The target is a thiol-disulfide isomerase or thioredoxin, a member of a family known for exchanging disulfide bonds.

Target sequence: MKKLLLPLLLMLFQFGYGQTNYYTFNADSLYSERSVRSAFETVVKSLPKNYLLKPTIYHRIIKKDSIINYLEFQALKSDSSTDNKFEVTFKQDSLFLLLNKKLPQFKLRDLNGNEFSSTQLIGKPSLINLWAIACKPCVEEIPKLNELKERYGDKMNFVAITENTCAKDDLKNFLIRKPFNFEMLENGEEYKKTLKIPALPRNIFVDKEGFIRYIQRNYPFDINRETGETIYPVNNYFLTIIEELIKNNS

The binder is a 67-residue minibinder with two helices joined by a loop.

Starting design: MTKEERIKKVKKDVPEEIEEIVFVGMGIFRSGGAQLDFSNEARRQLIKNYDKELEKLKQRLLREELS

The two are predicted to dock like this:
Amino acid sequence: MKKLLLPLLLMLFQFGYGQTNYYTFNADSLYSERSVRSAFETVVKSLPKNYLLKPTIYHRIIKKDSIINYLEFQALKSDSSTDNKFEVTFKQDSLFLLLNKKLPQFKLRDLNGNEFSSTQLIGKPSLINLWAIACKPCVEEIPKLNELKERYGDKMNFVAITENTCAKDDLKNFLIRKPFNFEMLENGEEYKKTLKIPALPRNIFVDKEGFIRYIQRNYPFDINRETGETIYPVNNYFLTIIEELIKNNS
Amino acid sequence: MTKEERIKKVKKDVPEEIEEIVFVGMGIFRSGGAQLDFSNEARRQLIKNYDKELEKLKQRLLREELS
């Protein structure tokens, strides 16, 4: 025991200025590598045999004593009998390179043909939602997004940008069936390419000065453990973000 | 650290670690990614399987840390 403790102390001093890896699932909590590895192994054992679990780090924030790794797990169908180990790959999400930078400018048209410019957002924080008609998770979250605007609409801008158009995709009729109360901007495919968004939905939170402060995927949900049904917690990270942006801009 | 102090620490720390693992695993089940679209029944079954594996992990961790 004493001999083992002494070598361990020397190793720690040799690497005392080294960086510790922490992991986030893009919320306000950080996890150790041990917890993440244990969760990975447990989920792999729980999946059907024809699935693999792929861990990917898509963004890193390097701090003095730590590295914060943005981690996602993706379940993939596979015919392979290959052992499924925790072997992370790194593939930068280009949108996350814009964290704490100015929102790239846009000029897009609403459903009435009126121009809406990103400069109109300055002075209030904004939620900018990127979506498409063919994006099932985008459409599923619309009712919760509508509730956000109903609650905070006097204190924030709520803008939805879709690649779809009224002329090509019948967007107006879709929105009659699926009401979406955000400021609706059509024909946003080129702007989506400017942001280099790899998947939808994206919920981008911008401060009153026009800087991107949070980049989120779908509206947060949980799962009823008894039924498997989607539930929406009364308190969730989108509300935390909105309250922080509103308070800090007052 | 005494044996009694180590036992107390392990019995506190292992449940806390399991709670972190529960949160991470539930995040994966909530995914609506293009390659996996779970029905409510499939989610229920996956969560049931996950809870069984978590209990096995908890018992293994308690045995290993206390031995």

The site includes a target helix running from R34 to S46, a neighbouring hydrophobic surface formed by F25, Y31, L53, F73 and A75, and a largely polar segment from F221 to T230. Binder helix 1 covers the hydrophobic surface, while helix 2 reaches both the target helix and the polar segment. All structures here are predicted, and the binding outcomes are computed from them rather than measured.

## Mutant 1: L36G and R43I

Together, L36G and R43I give a large predicted loss. In the starting design, L36 on helix 1 rests against target Y51 and A75, while R43 on helix 2 lies against target I223 and G228 and hydrogen-bonds to T230. The mutant cannot be placed reliably on the target. Glycine removes a hydrophobic side chain and isoleucine cannot make arginine's hydrogen bond, so either could be responsible.

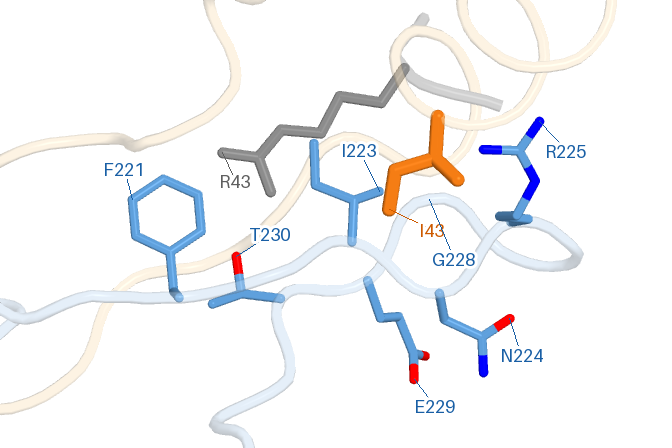
R43I laid onto the earlier design's pose near target I223, G228 and T230, with the old side chain gray, the new one orange and target residues blue. In every panel, a dashed line is a polar contact in that particular model; the text follows the consensus of the predictions, so the two can differ.

## Mutant 2: V24M

V24M is predicted to be harmless but brings no gain. On helix 1, valine contacts target F25, Y31 and A39, and the longer methionine also reaches S35 and V36. Elsewhere, binder F29 gains a contact with target I223, but binder R30 loses its hydrogen bond to the target F221 backbone, so the changes may cancel.

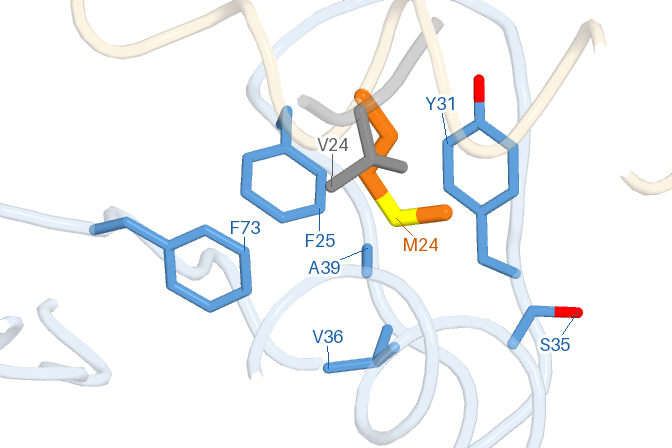
V24M among target F25, Y31, S35, V36 and A39.

## Mutant 3: L54Q

The L54Q mutant is a far poorer predicted binder. The helix 2 leucine leans on target T42, whereas the glutamine version has no dependable binding pose. A polar amide may be a poor replacement for a nonpolar side chain here, either at the interface or within the binder's fold.

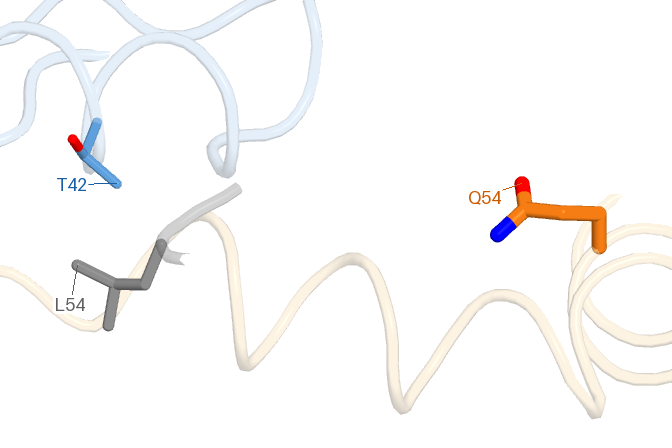
L54Q laid onto the earlier design's pose beside target T42.

## Mutant 4: N49Y

N49Y is computed to be strongly unfavorable. The asparagine on helix 2 sits against target S46, and with tyrosine the arrangement of the complex becomes uncertain. The ring may be too bulky to fit so near the target helix, although there are no trustworthy new contacts to confirm this.

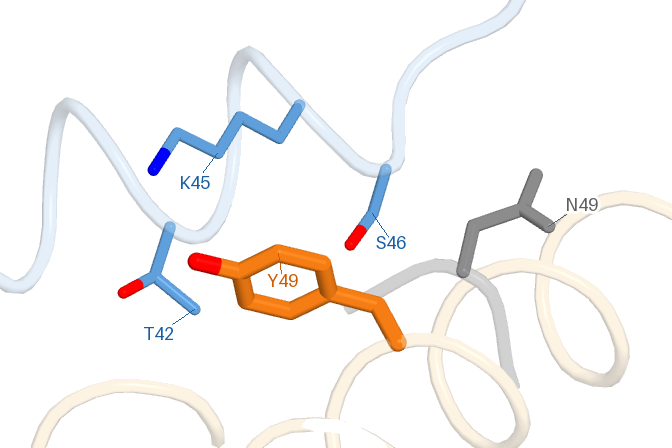
N49Y near target T42, K45 and S46.

## Mutant 5: R44W

R44W produces a predicted loss. Like the arginine on helix 2, tryptophan contacts target E226 and T227, and it adds contact with G228 and a hydrogen bond to the R225 backbone. However, binder N40 loses target G228 and E229, and binder R43 also loses G228. The rigid indole seems to make its contacts at its neighbours' expense.

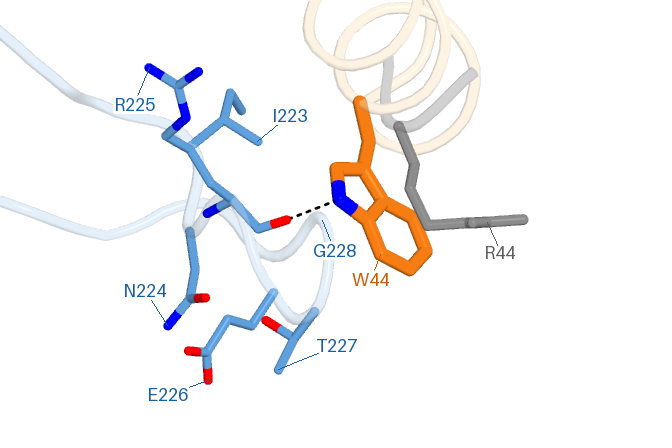
R44W alongside target R225, E226, T227 and G228.

## Mutant 6: Y50R

Y50R leaves predicted binding about the same. The tyrosine on helix 2 covers target T42, V43 and S46, while the arginine has a backbone hydrogen bond to S46 and sits near the like charge of target R225. The pose shifts: binder E19 gains a salt bridge to R225 as binder E17 loses one to target R34. This rearrangement may compensate for the missing ring. The starting design remains the best design so far.

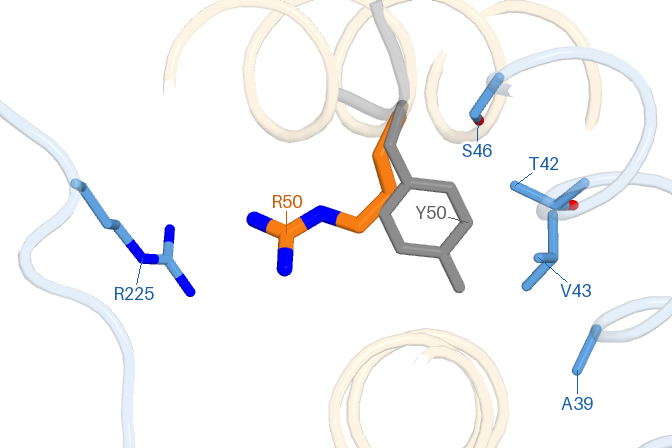
Y50R with target T42, V43, S46 and R225.

## Mutant 7: E65R

The charge reversal E65R is computed to be favorable. Local chemistry does not explain this, since a salt bridge from helix 2 to target R34 gives way to neighbouring positive charges. The benefit may come from helix 1, where binder E20, V24 and I28 gain contacts with target S35, V36 and A39, respectively. E65R is carried forward.

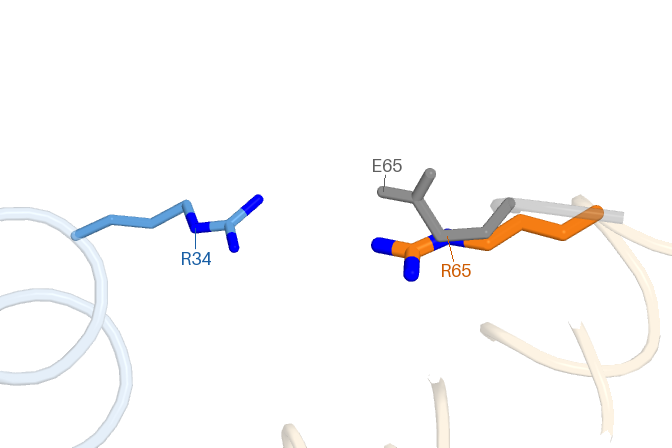
E65R beside target R34.

## Mutant 8: L36S

On this new background, L36S is predicted to be harmless, and it is not kept. The leucine contacts target A75, whereas serine finds no lasting partner. Binder N49 gains a hydrogen bond to the target S46 backbone. This tolerance hints that R43I drives the loss in mutant 1, although glycine could disturb the helix in ways serine does not.

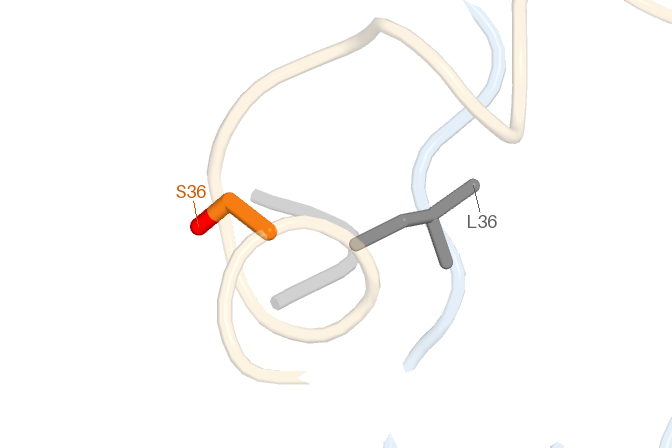
L36S, with the old binder laid onto the new pose and no target residue near enough to draw.

## Mutant 9: G27S

G27S makes no appreciable difference to predicted binding. The helix 1 glycine only grazes target F25, and serine makes fuller contact, but binder Y50 loses its backbone hydrogen bond to target S46. There appears to be room for a small side chain, without a net benefit, and glycine stays.

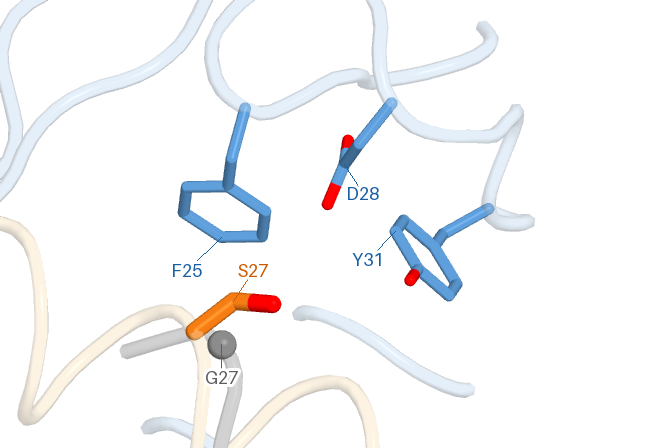
G27S near target F25, D28 and Y31.

## Mutant 10: F23E

F23E brings a predicted gain. In the best design so far, this helix 1 phenylalanine hardly reaches target Y31, while glutamate settles against it. Plausibly, its methylene groups meet the ring while its carboxylate stays in water, which would suit an interface edge better than an underused aromatic group. F23E is carried forward with E65R.

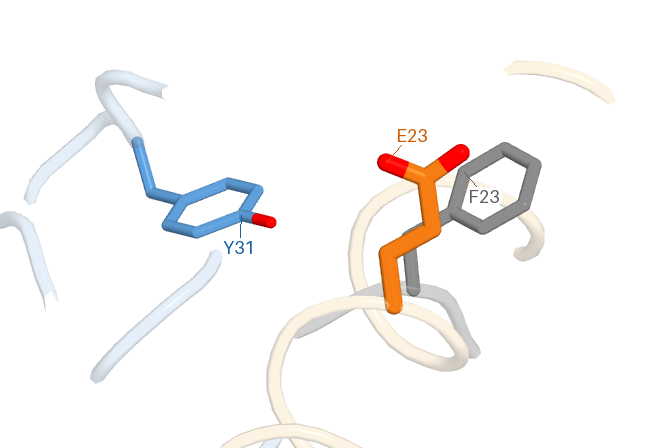
F23E beside target Y31.

## Mutant 11: I28E and G32Y

The pair I28E and G32Y is predicted to be very harmful. On helix 1, I28 nestles among target F25, A39, V43, L53 and F73. Glutamate retains only F25 and F73, adding a hydrogen bond to the F73 backbone. At binder position 32, a glycine that skims F73 becomes a tyrosine contacting target L47 and A75. Placing a charge in a hydrophobic pocket is the likeliest cost, but neither substitution is tested alone.

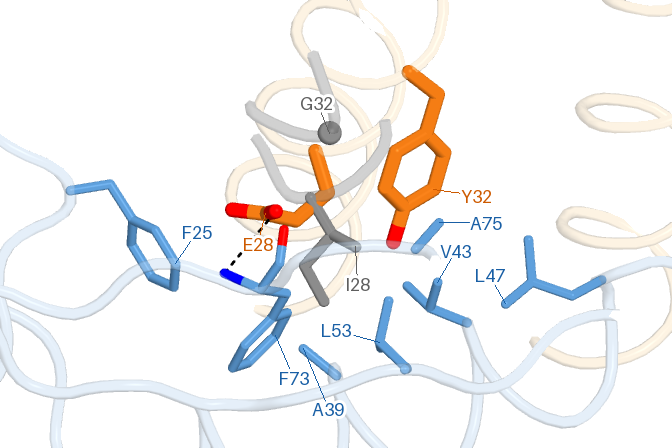
I28E and G32Y among target F25, V43, L47, L53, F73 and A75.

## Mutant 12: R30P

R30P makes a poorer predicted binder. The arginine extends from helix 1 along target F221 and I223 and forms a salt bridge with D222, whereas proline keeps only the F221 contact. The lost interactions probably matter, and proline, which lacks a backbone amide hydrogen, may also strain the helix.

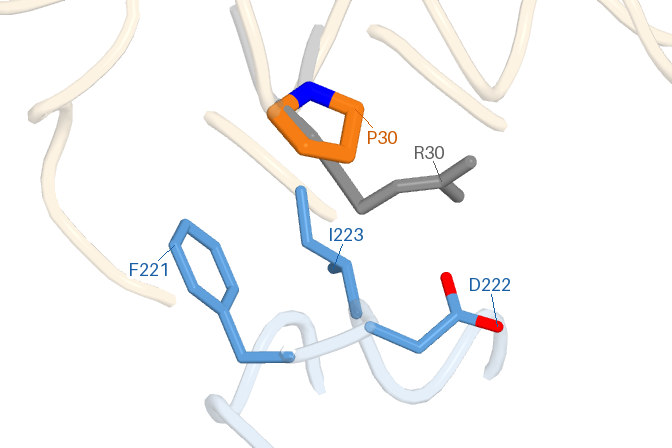
R30P with target F221, D222 and I223.

## Mutant 13: E23D and L54W

Combining E23D with L54W is computed to be neutral, and neither is kept. Aspartate preserves glutamate's charge and its contact with target Y31. Tryptophan trades leucine's packing against target T42 for glancing contacts with T42 and R225. Set beside L54Q, this suggests that nonpolar character matters more than exact fit at position 54, though the paired substitutions could mask each other.

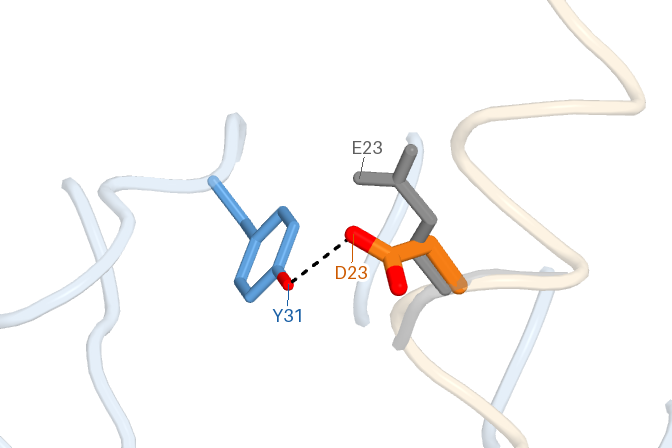
E23D beside target Y31.

## Mutant 14: E53D

E53D yields neither a predicted gain nor a loss. The helix 2 glutamate lies against target K45, while the shorter aspartate only brushes T42, K45 and S46. Binder N49 also loses its contact with S46. These contacts seem to contribute little, which fits the idea that N49Y suffers from added bulk. Glutamate stays.

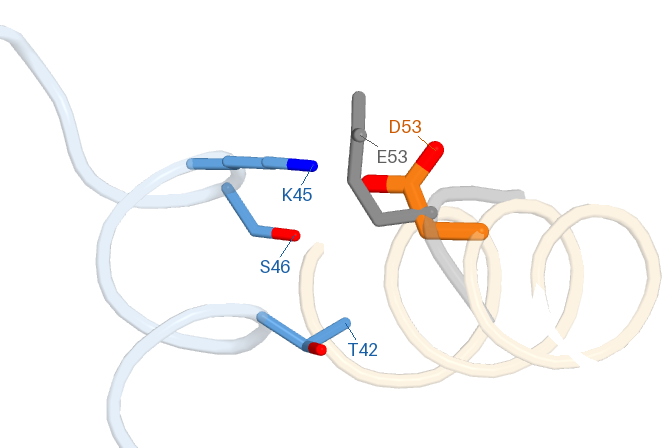
E53D near target T42, K45 and S46.

## Mutant 15: L36Q

L36Q is predicted to be harmless, leaving the best design so far unchanged. Here the leucine has only marginal contact with target A75, and glutamine is just as loosely associated with target P137. Binder A34 picks up contact with A75. As with serine, the position appears not to need a hydrophobic side chain.

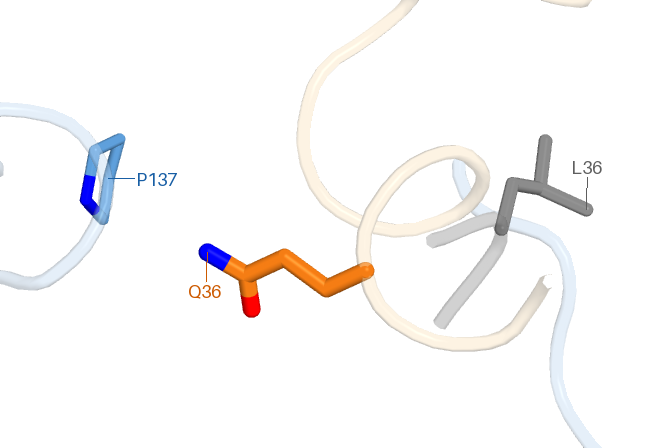
L36Q near target P137, with the old binder laid onto the new pose.

## Mutant 16: S31Q and G32M

S31Q and G32M together are predicted to be helpful. The original small residues on helix 1 scarcely reach the target around F73. Glutamine now lies against target F25 and E72 and hydrogen-bonds to the F73 backbone, while methionine extends among target L47, Y51, L53 and A75. Binder Q35 also gains hydrogen bonds to the backbone of F73 and A75. The pair seems to fill hydrophobic space while satisfying polar groups on the strand, though the credit cannot be divided. Both are kept.

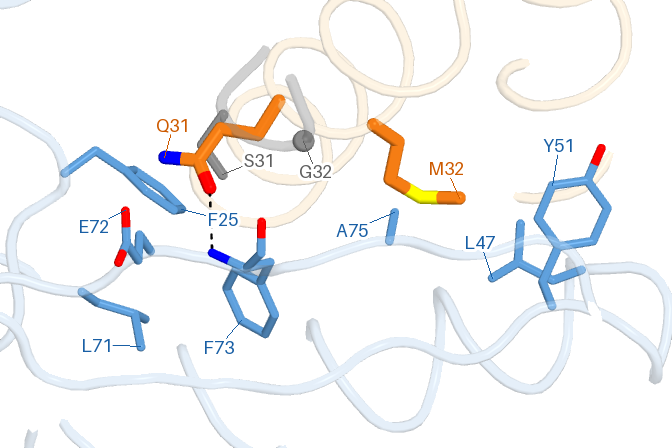
S31Q and G32M with target F25, L47, Y51, E72, F73 and A75.

## The resulting design

The best design overall is mutant 16, which carries F23E, S31Q, G32M and E65R. It is a far better predicted binder than the start, and its interface is modelled with confidence.

Final design: MTKEERIKKVKKDVPEEIEEIVEVGMGIFRQMGAQLDFSNEARRQLIKNYDKELEKLKQRLLRERLS

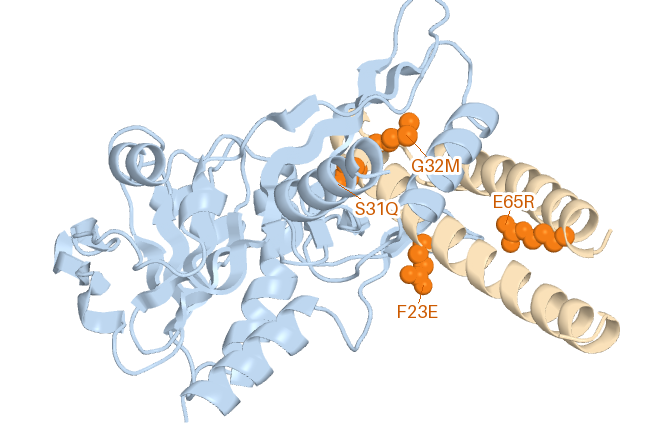
The whole final complex, with the target pale blue, the binder pale orange and the side chains of F23E, S31Q, G32M and E65R as orange spheres.

## What this target wants

The predictions favor a hydrophobic face on helix 1, with I21, V24, I28 and M32 against the target helix and adjoining nonpolar surface. Around it they favor polar side chains: an acidic residue at 23 beside target Y31, and glutamines at 31 and 35 bonding to the strand backbone. Arginines at binder positions 30, 44 and probably 43 suit the target's F221 to T230 segment. A compact residue at 49 and a nonpolar one at 54 appear preferable, and arginine is favored over glutamate at 65, perhaps indirectly.

Binder positions 27, 36, 50 and 53 tolerate the single substitutions tried. The predictions argue against proline at 30, bulky aromatics at 44 or 49, glutamine at 54 and, most likely, a charge in the hydrophobic pocket around 28.